A lone tyrosine stands out at this site, the only aromatic side chain on a patch built mostly from strands and lined with isoleucines, glycines and charged residues. It belongs to an L,D-transpeptidase, or possibly one domain of it, from a Clostridia bacterium.

Here is the target: MSRVVIQLSKAQLRIEKEDGTSLVFPVGVGRPDSPTRTGTFEIIGKETGVKRSAGTRTIYISMYGKICGIFGTAQARAVGRPTTRGCIAMLNKDIEVIYDMVDVGDMVEIIP

And here is the starting nanobody: EVQLVESGGGLVQAGGSLRLSCVASGIAVSTSNLAWYRQPPGNERDWVATIVGGATIYADSVKGRFTVSRDNAKNTLYLQMNSLEPEDTATYYCWDLRSKIWGQGTLVTVSS

The two are predicted to dock like this:
């Protein structure tokens, strides 16, 4: 239903609603030595509150047989730049918005 | 047409076990990506687990206690639930990621 596109060069996530409107959020992407993979990936899980994490939400995606995801963070410096080991970081307030807009089985497109 | 029918729910004491079944028609469980969700009374549906290919991912709250398996001969997905807690009380639903079809659900009540 909602279309999710992550553009690595801009460190941004765009989500397009069915009505044609879109929201854009800054994200943390993979560092140059551990880059985020590009492609179209399926959401395979989503949950609130994960042990040993300050993130309020996690959205799991399958990337070439490995589990990665979009995870919440309280650290503003973690987003808008290449800060992760390959997964996608979002501010907690931002992931809380998109969490309710996606479901298991939806696709996430990651582009350069 | 895809149809999913859950069964095996019931009343169980805390610490006990149940096995839920999801019998599919219109798809082959052997090659389908399927998930379990649950809806606690008065709450929204929560993701529990997803089986994708030969791998399974679990929500943090059920990891180590719940196991998903396929019985391809019976075209059935199982959810083995061990060490049940009162917080596991919910209607459990099977979900087909591709067709986005729900079953009718089976109620599990865990008493303390």

Every structure here is modelled, and every verdict on binding comes from a prediction, with nothing measured. Numbering runs sequentially along each chain, without an antibody scheme.

Our tyrosine is the target's Y60, and the binder's W47 and I57 both rest against it. Nearby, binder T50 hydrogen-bonds to the backbone of target I44. The binder's CDR3 reaches the target's V104, G105 and D106. All mutations are in the binder, and the starting design is our first running best.

We begin with A55L in CDR2, where the alanine has no steady contact with the target. Versus the running best, A55L is predicted to bind better. The leucine packs against target I67, probably burying greasy surface that alanine cannot reach. We carry it forward.

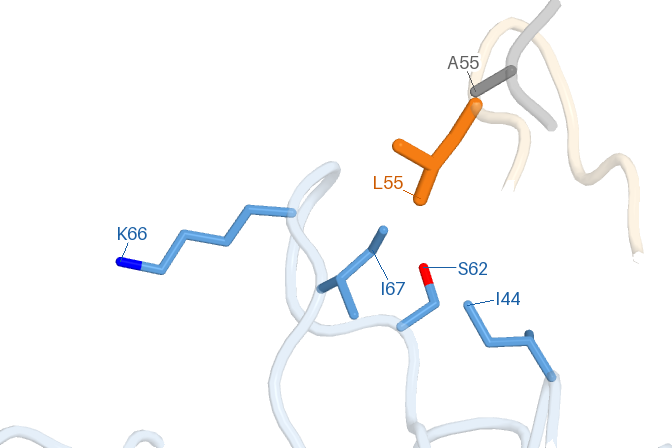
A55L is shown with the old side chain in gray, the new one in orange, and target I44, S62, K66 and I67 in blue. Each close-up shows one of several predicted models, with close polar atoms joined by dashes; the text counts only contacts that most of the models share.

Next is T31I, at a CDR1 threonine with no lasting hold on the target. After T31I, the modelled binder holds on about as tightly as the running best. Isoleucine finds no partner either, so its extra hydrophobic surface seems to go unused. We keep threonine.

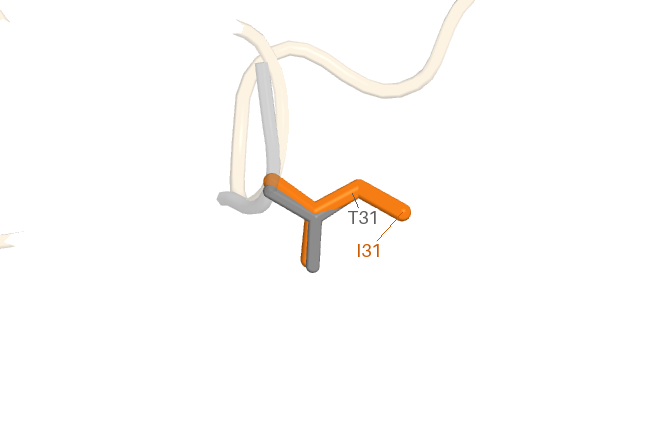
T31I is shown with no target residue close enough to draw.

G54D+S99R changes a residue in CDR2 and one in CDR3, neither in steady contact with the target. The prediction is an improvement on the running best. The new side chains make no steady contacts either, though binder K100 gains target G105 and binder V52 loses target I44. That does not really explain the gain, and we cannot credit either mutation alone. Both stay.

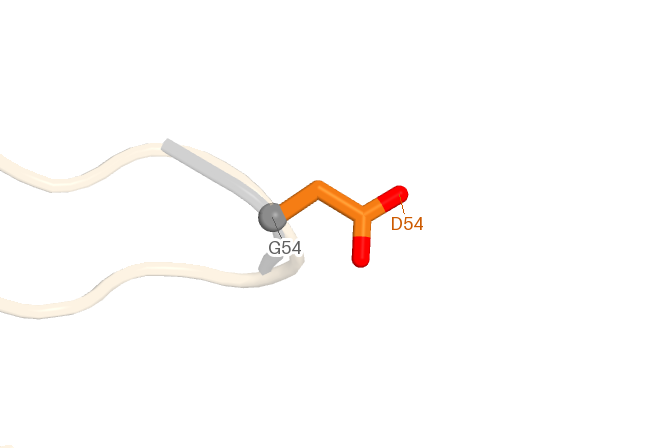
G54D is shown with no target residue within drawing range.

Now take A59R+L97Y. In CDR2, A59 grazes target E47, while in CDR3, L97 lies against target E42, V104 and G105. The pair renders the modelled binder less sticky. Arginine packs on E47, and tyrosine keeps leucine's partners while hydrogen-bonding to E42. But the binder's N33 and W95 lose their hydrogen bonds to E42 and the V104 backbone, and its W47 leaves E47. The larger residues may be displacing established contacts, and we keep neither.

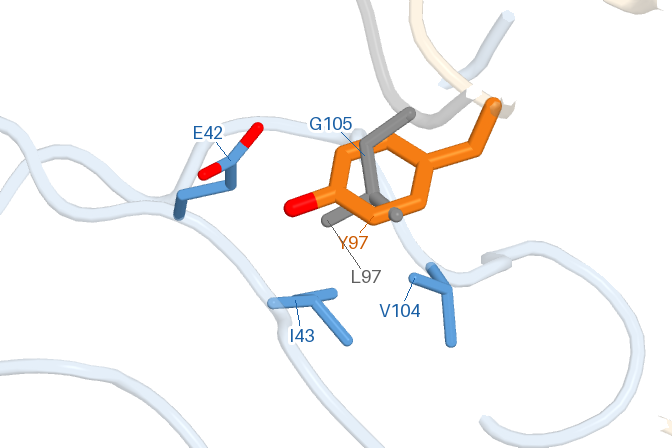
L97Y is shown beside target E42, I43, V104 and G105.

L97F+K100H changes that leucine along with the CDR3 lysine, which touches target G105 and forms a salt bridge with D106. Versus the running best, this variant is predicted to bind far worse. The pose shifts, with phenylalanine on target E42, I44 and V104, and histidine only brushing E42. The salt bridge is gone, and binder W47 leaves target E47 and Y60. Added bulk and lost charge could both contribute.

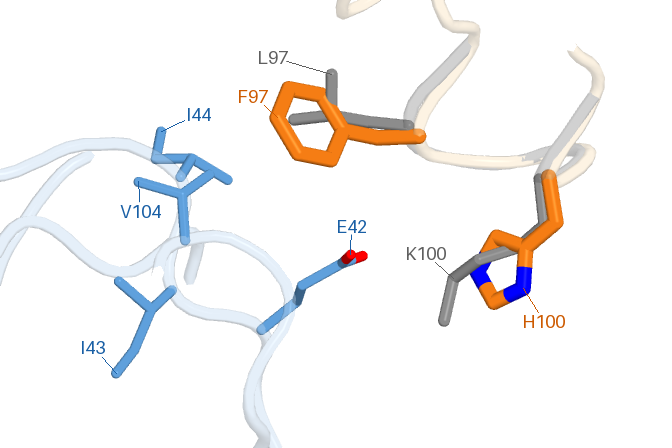
L97F+K100H is shown near target E42, I43, I44 and V104, with the old binder laid onto the new pose.

A59I+L97I returns to the alanine beside target E47 and the leucine spanning E42, V104 and G105. With these mutations, the binder is expected to hold on far more loosely. I59 packs on E47, but I97 retains only V104. Binder R98 gains a salt bridge to E42, while binder D60 and W95 lose hydrogen bonds to the target backbone. Branching close to the main chain may fit poorly at either position.

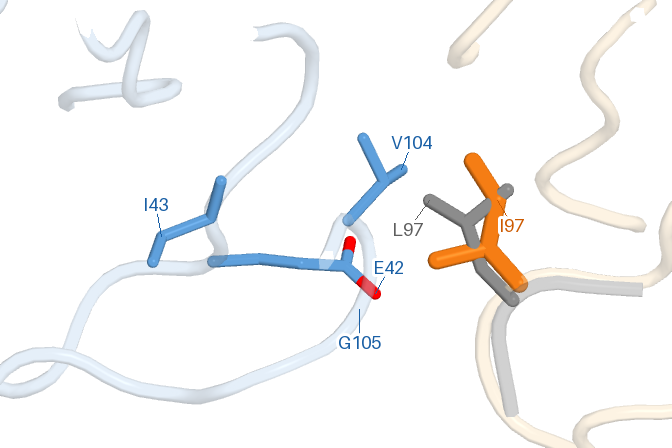
L97I is shown with target E42, I43, V104 and G105.

L97N+K100I makes the packing leucine polar and replaces the lysine paired with target D106 by a hydrophobic residue. The computed result is a large regression from the running best. The pose moves, asparagine just skims target E42, and isoleucine has no steady partner. Giving up both hydrophobic cover and a charge pair probably leaves CDR3 poorly anchored.

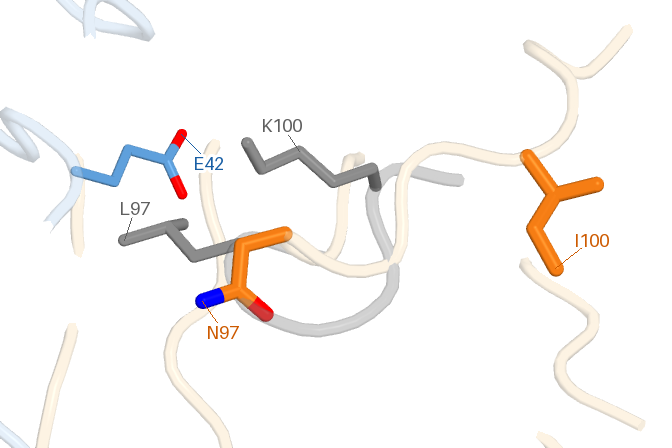
L97N+K100I is shown near target E42, with the old binder laid onto the new pose.

Consider I57L+R98K. In CDR2, I57 nestles against target I44, Y60 and I67, whereas R98 in CDR3 has no regular partner. The pair renders the binder far less sticky in the prediction. No reliable pose emerges, so there are no new contacts to read. Position 57 is the natural suspect, but this trial cannot separate the two.

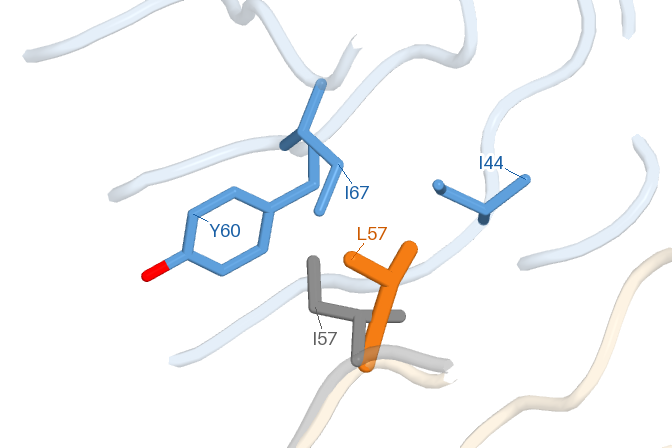
I57L is shown by target I44, Y60 and I67, with the variant laid onto the earlier design's pose.

K100P changes only the lysine that meets target G105 and D106. Versus the running best, it is predicted to bind far worse, and its placement on the target is uncertain. Proline removes the positive charge and constrains the backbone, and either effect might unsettle CDR3.

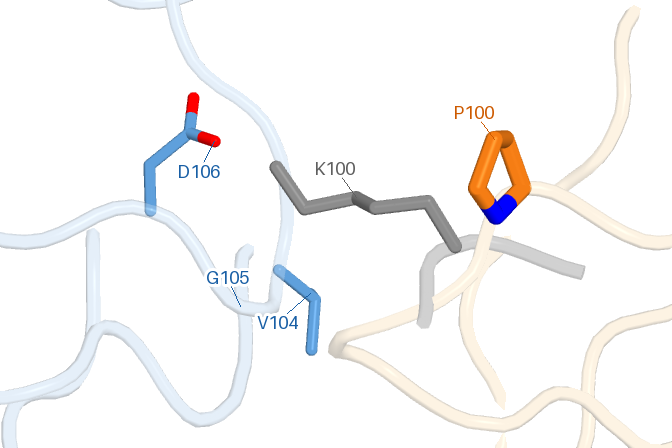
K100P is shown by target V104, G105 and D106, with the variant laid onto the earlier design's pose.

Y58F removes the hydroxyl from a CDR2 tyrosine that hardly reaches target E47. After Y58F, the predicted grip is about as tight as the running best's. Phenylalanine makes the same faint contact, suggesting that the hydroxyl contributes little. Tyrosine stays.

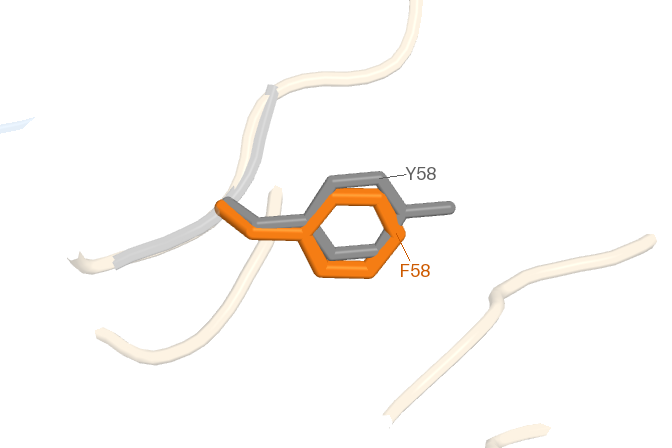
Y58F is shown with no target residue near enough to include.

I57F puts a ring where isoleucine meets target I44, Y60 and I67. The prediction is a large step down from the running best. Phenylalanine touches all three, but contacts disappear elsewhere: binder W47 with target E47, binder D60 with the target's K51 backbone, and binder K100 with target G105. The ring may be too bulky to let the rest of the binder settle.

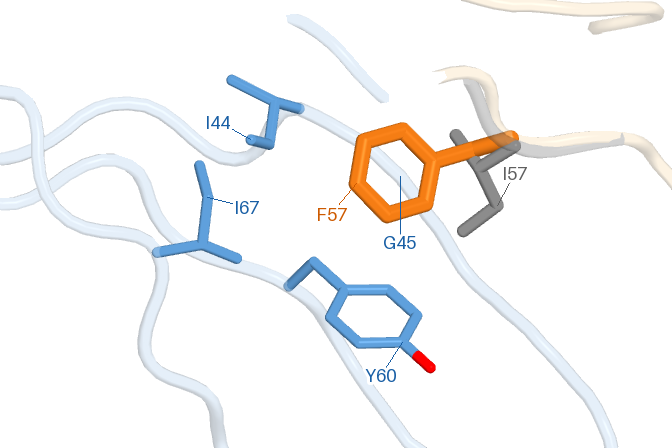
I57F is shown with target I44, G45, Y60 and I67, and the old binder laid onto the new pose.

T56Q+K100R alters a CDR2 threonine that brushes target I67 and the lysine bridging to D106. Together they leave the modelled binder far less sticky, without a dependable pose. Arginine preserves the charge, so charge alone may not suffice here, although the glutamine could equally be responsible.

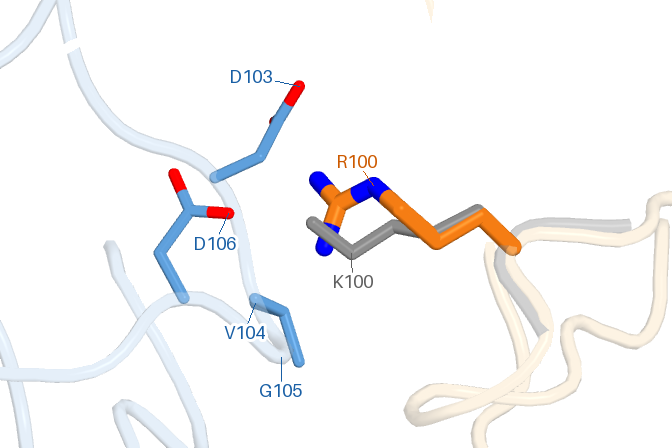
K100R is shown by target D103, V104, G105 and D106, with the variant laid onto the earlier design's pose.

L55R+Y58F replaces the leucine on target I67 and the tyrosine at the fringe of E47. Versus the running best, predicted binding is worse. Arginine still packs on I67 and adds a hydrogen bond to the target's G65 backbone, while F58 remains peripheral. Since Y58F alone was neutral, arginine is the likely cause, perhaps because burying part of a charged residue is costly.

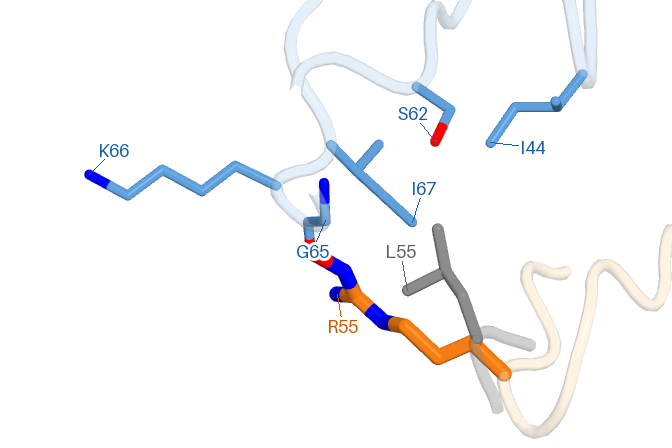
L55R is shown among target I44, S62, G65, K66 and I67.

L55A returns the leucine resting on target I67 to alanine. After L55A, the binder is expected to hold on more loosely than the running best. The contact disappears, supporting the idea that this position needs enough reach to cover I67.

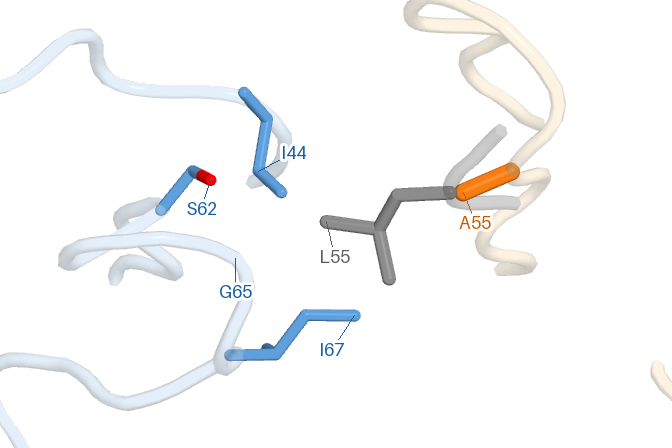
L55A is shown with target I44, S62, G65 and I67.

L55Y puts an aromatic residue in place of that same leucine on I67. The computed outcome is a regression from the running best. Tyrosine keeps the contact and hydrogen-bonds to target S62. As with arginine, an extra bond does not pay, which suggests that a compact hydrophobic shape matters more. Leucine stays.

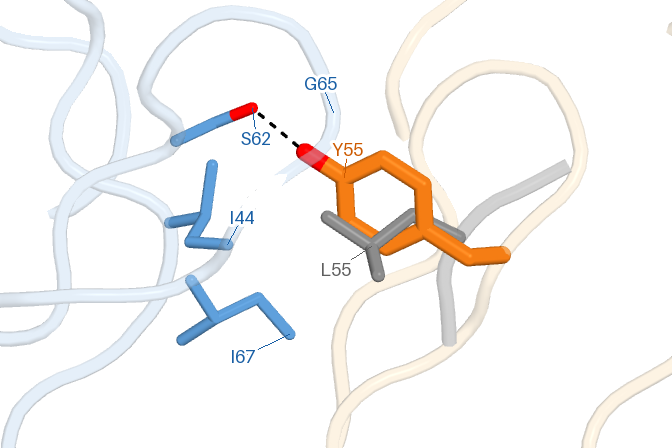
L55Y is shown beside target I44, S62, G65 and I67.

V52A trims a CDR2 valine that only grazes target E42 and I44. It renders the modelled binder stickier than the running best. Alanine itself scarcely touches I44, but binder L55 gains target G65 and binder L97 gains I44. The smaller residue may let both leucines settle closer. We keep it.

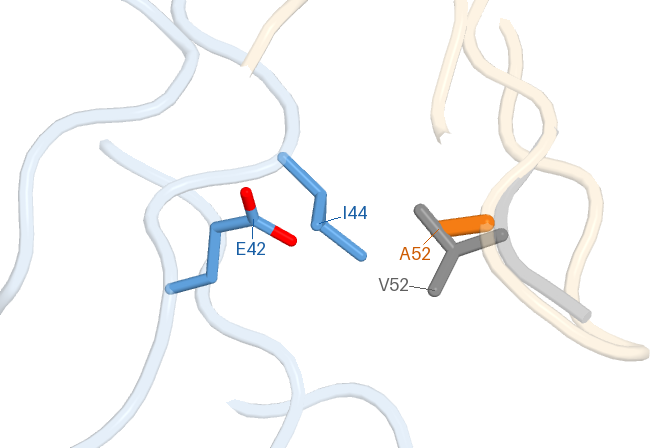
V52A is shown next to target E42 and I44.

The best design overall is therefore V52A+G54D+A55L+S99R. It has a confidently modelled interface and is predicted to bind far better than the start.

Here is its sequence: EVQLVESGGGLVQAGGSLRLSCVASGIAVSTSNLAWYRQPPGNERDWVATIAGDLTIYADSVKGRFTVSRDNAKNTLYLQMNSLEPEDTATYYCWDLRRKIWGQGTLVTVSS

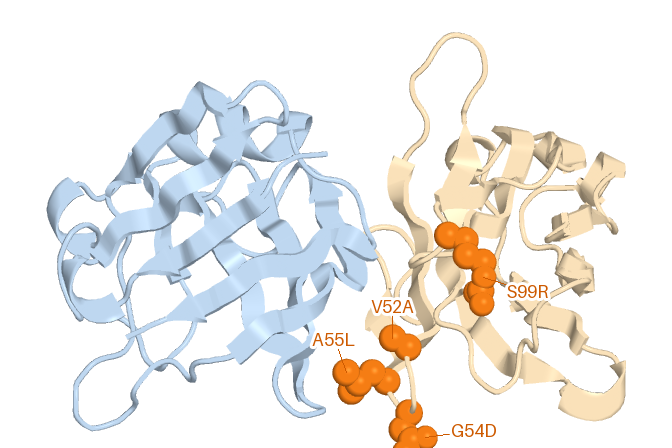
The final complex shows the target in pale blue, the binder in pale orange, and side chains that differ from the start as orange spheres.

So what does this target want? The predictions favor closely fitting hydrophobic residues on the binder: leucine at 55 over target I67, isoleucine at 57 against I44, Y60 and I67, and a small alanine at 52. They also favor retaining L97 across target E42, I44, V104 and G105, and K100 opposite D106, though L97 was never changed alone and K100 only to proline. Aspartate at 54 and arginine at 99 are favored as a pair, for reasons that remain unclear.

Around these, the binder's framework Y37 and W47 supply aromatic packing, and N33, T50, D60 and W95 supply hydrogen bonds, all untested by mutation. The predictions argue against a ring at 57, proline at 100, and tiny, charged or aromatic replacements at 55. Above all, they discourage chasing a new hydrogen bond or salt bridge at the expense of the existing fit.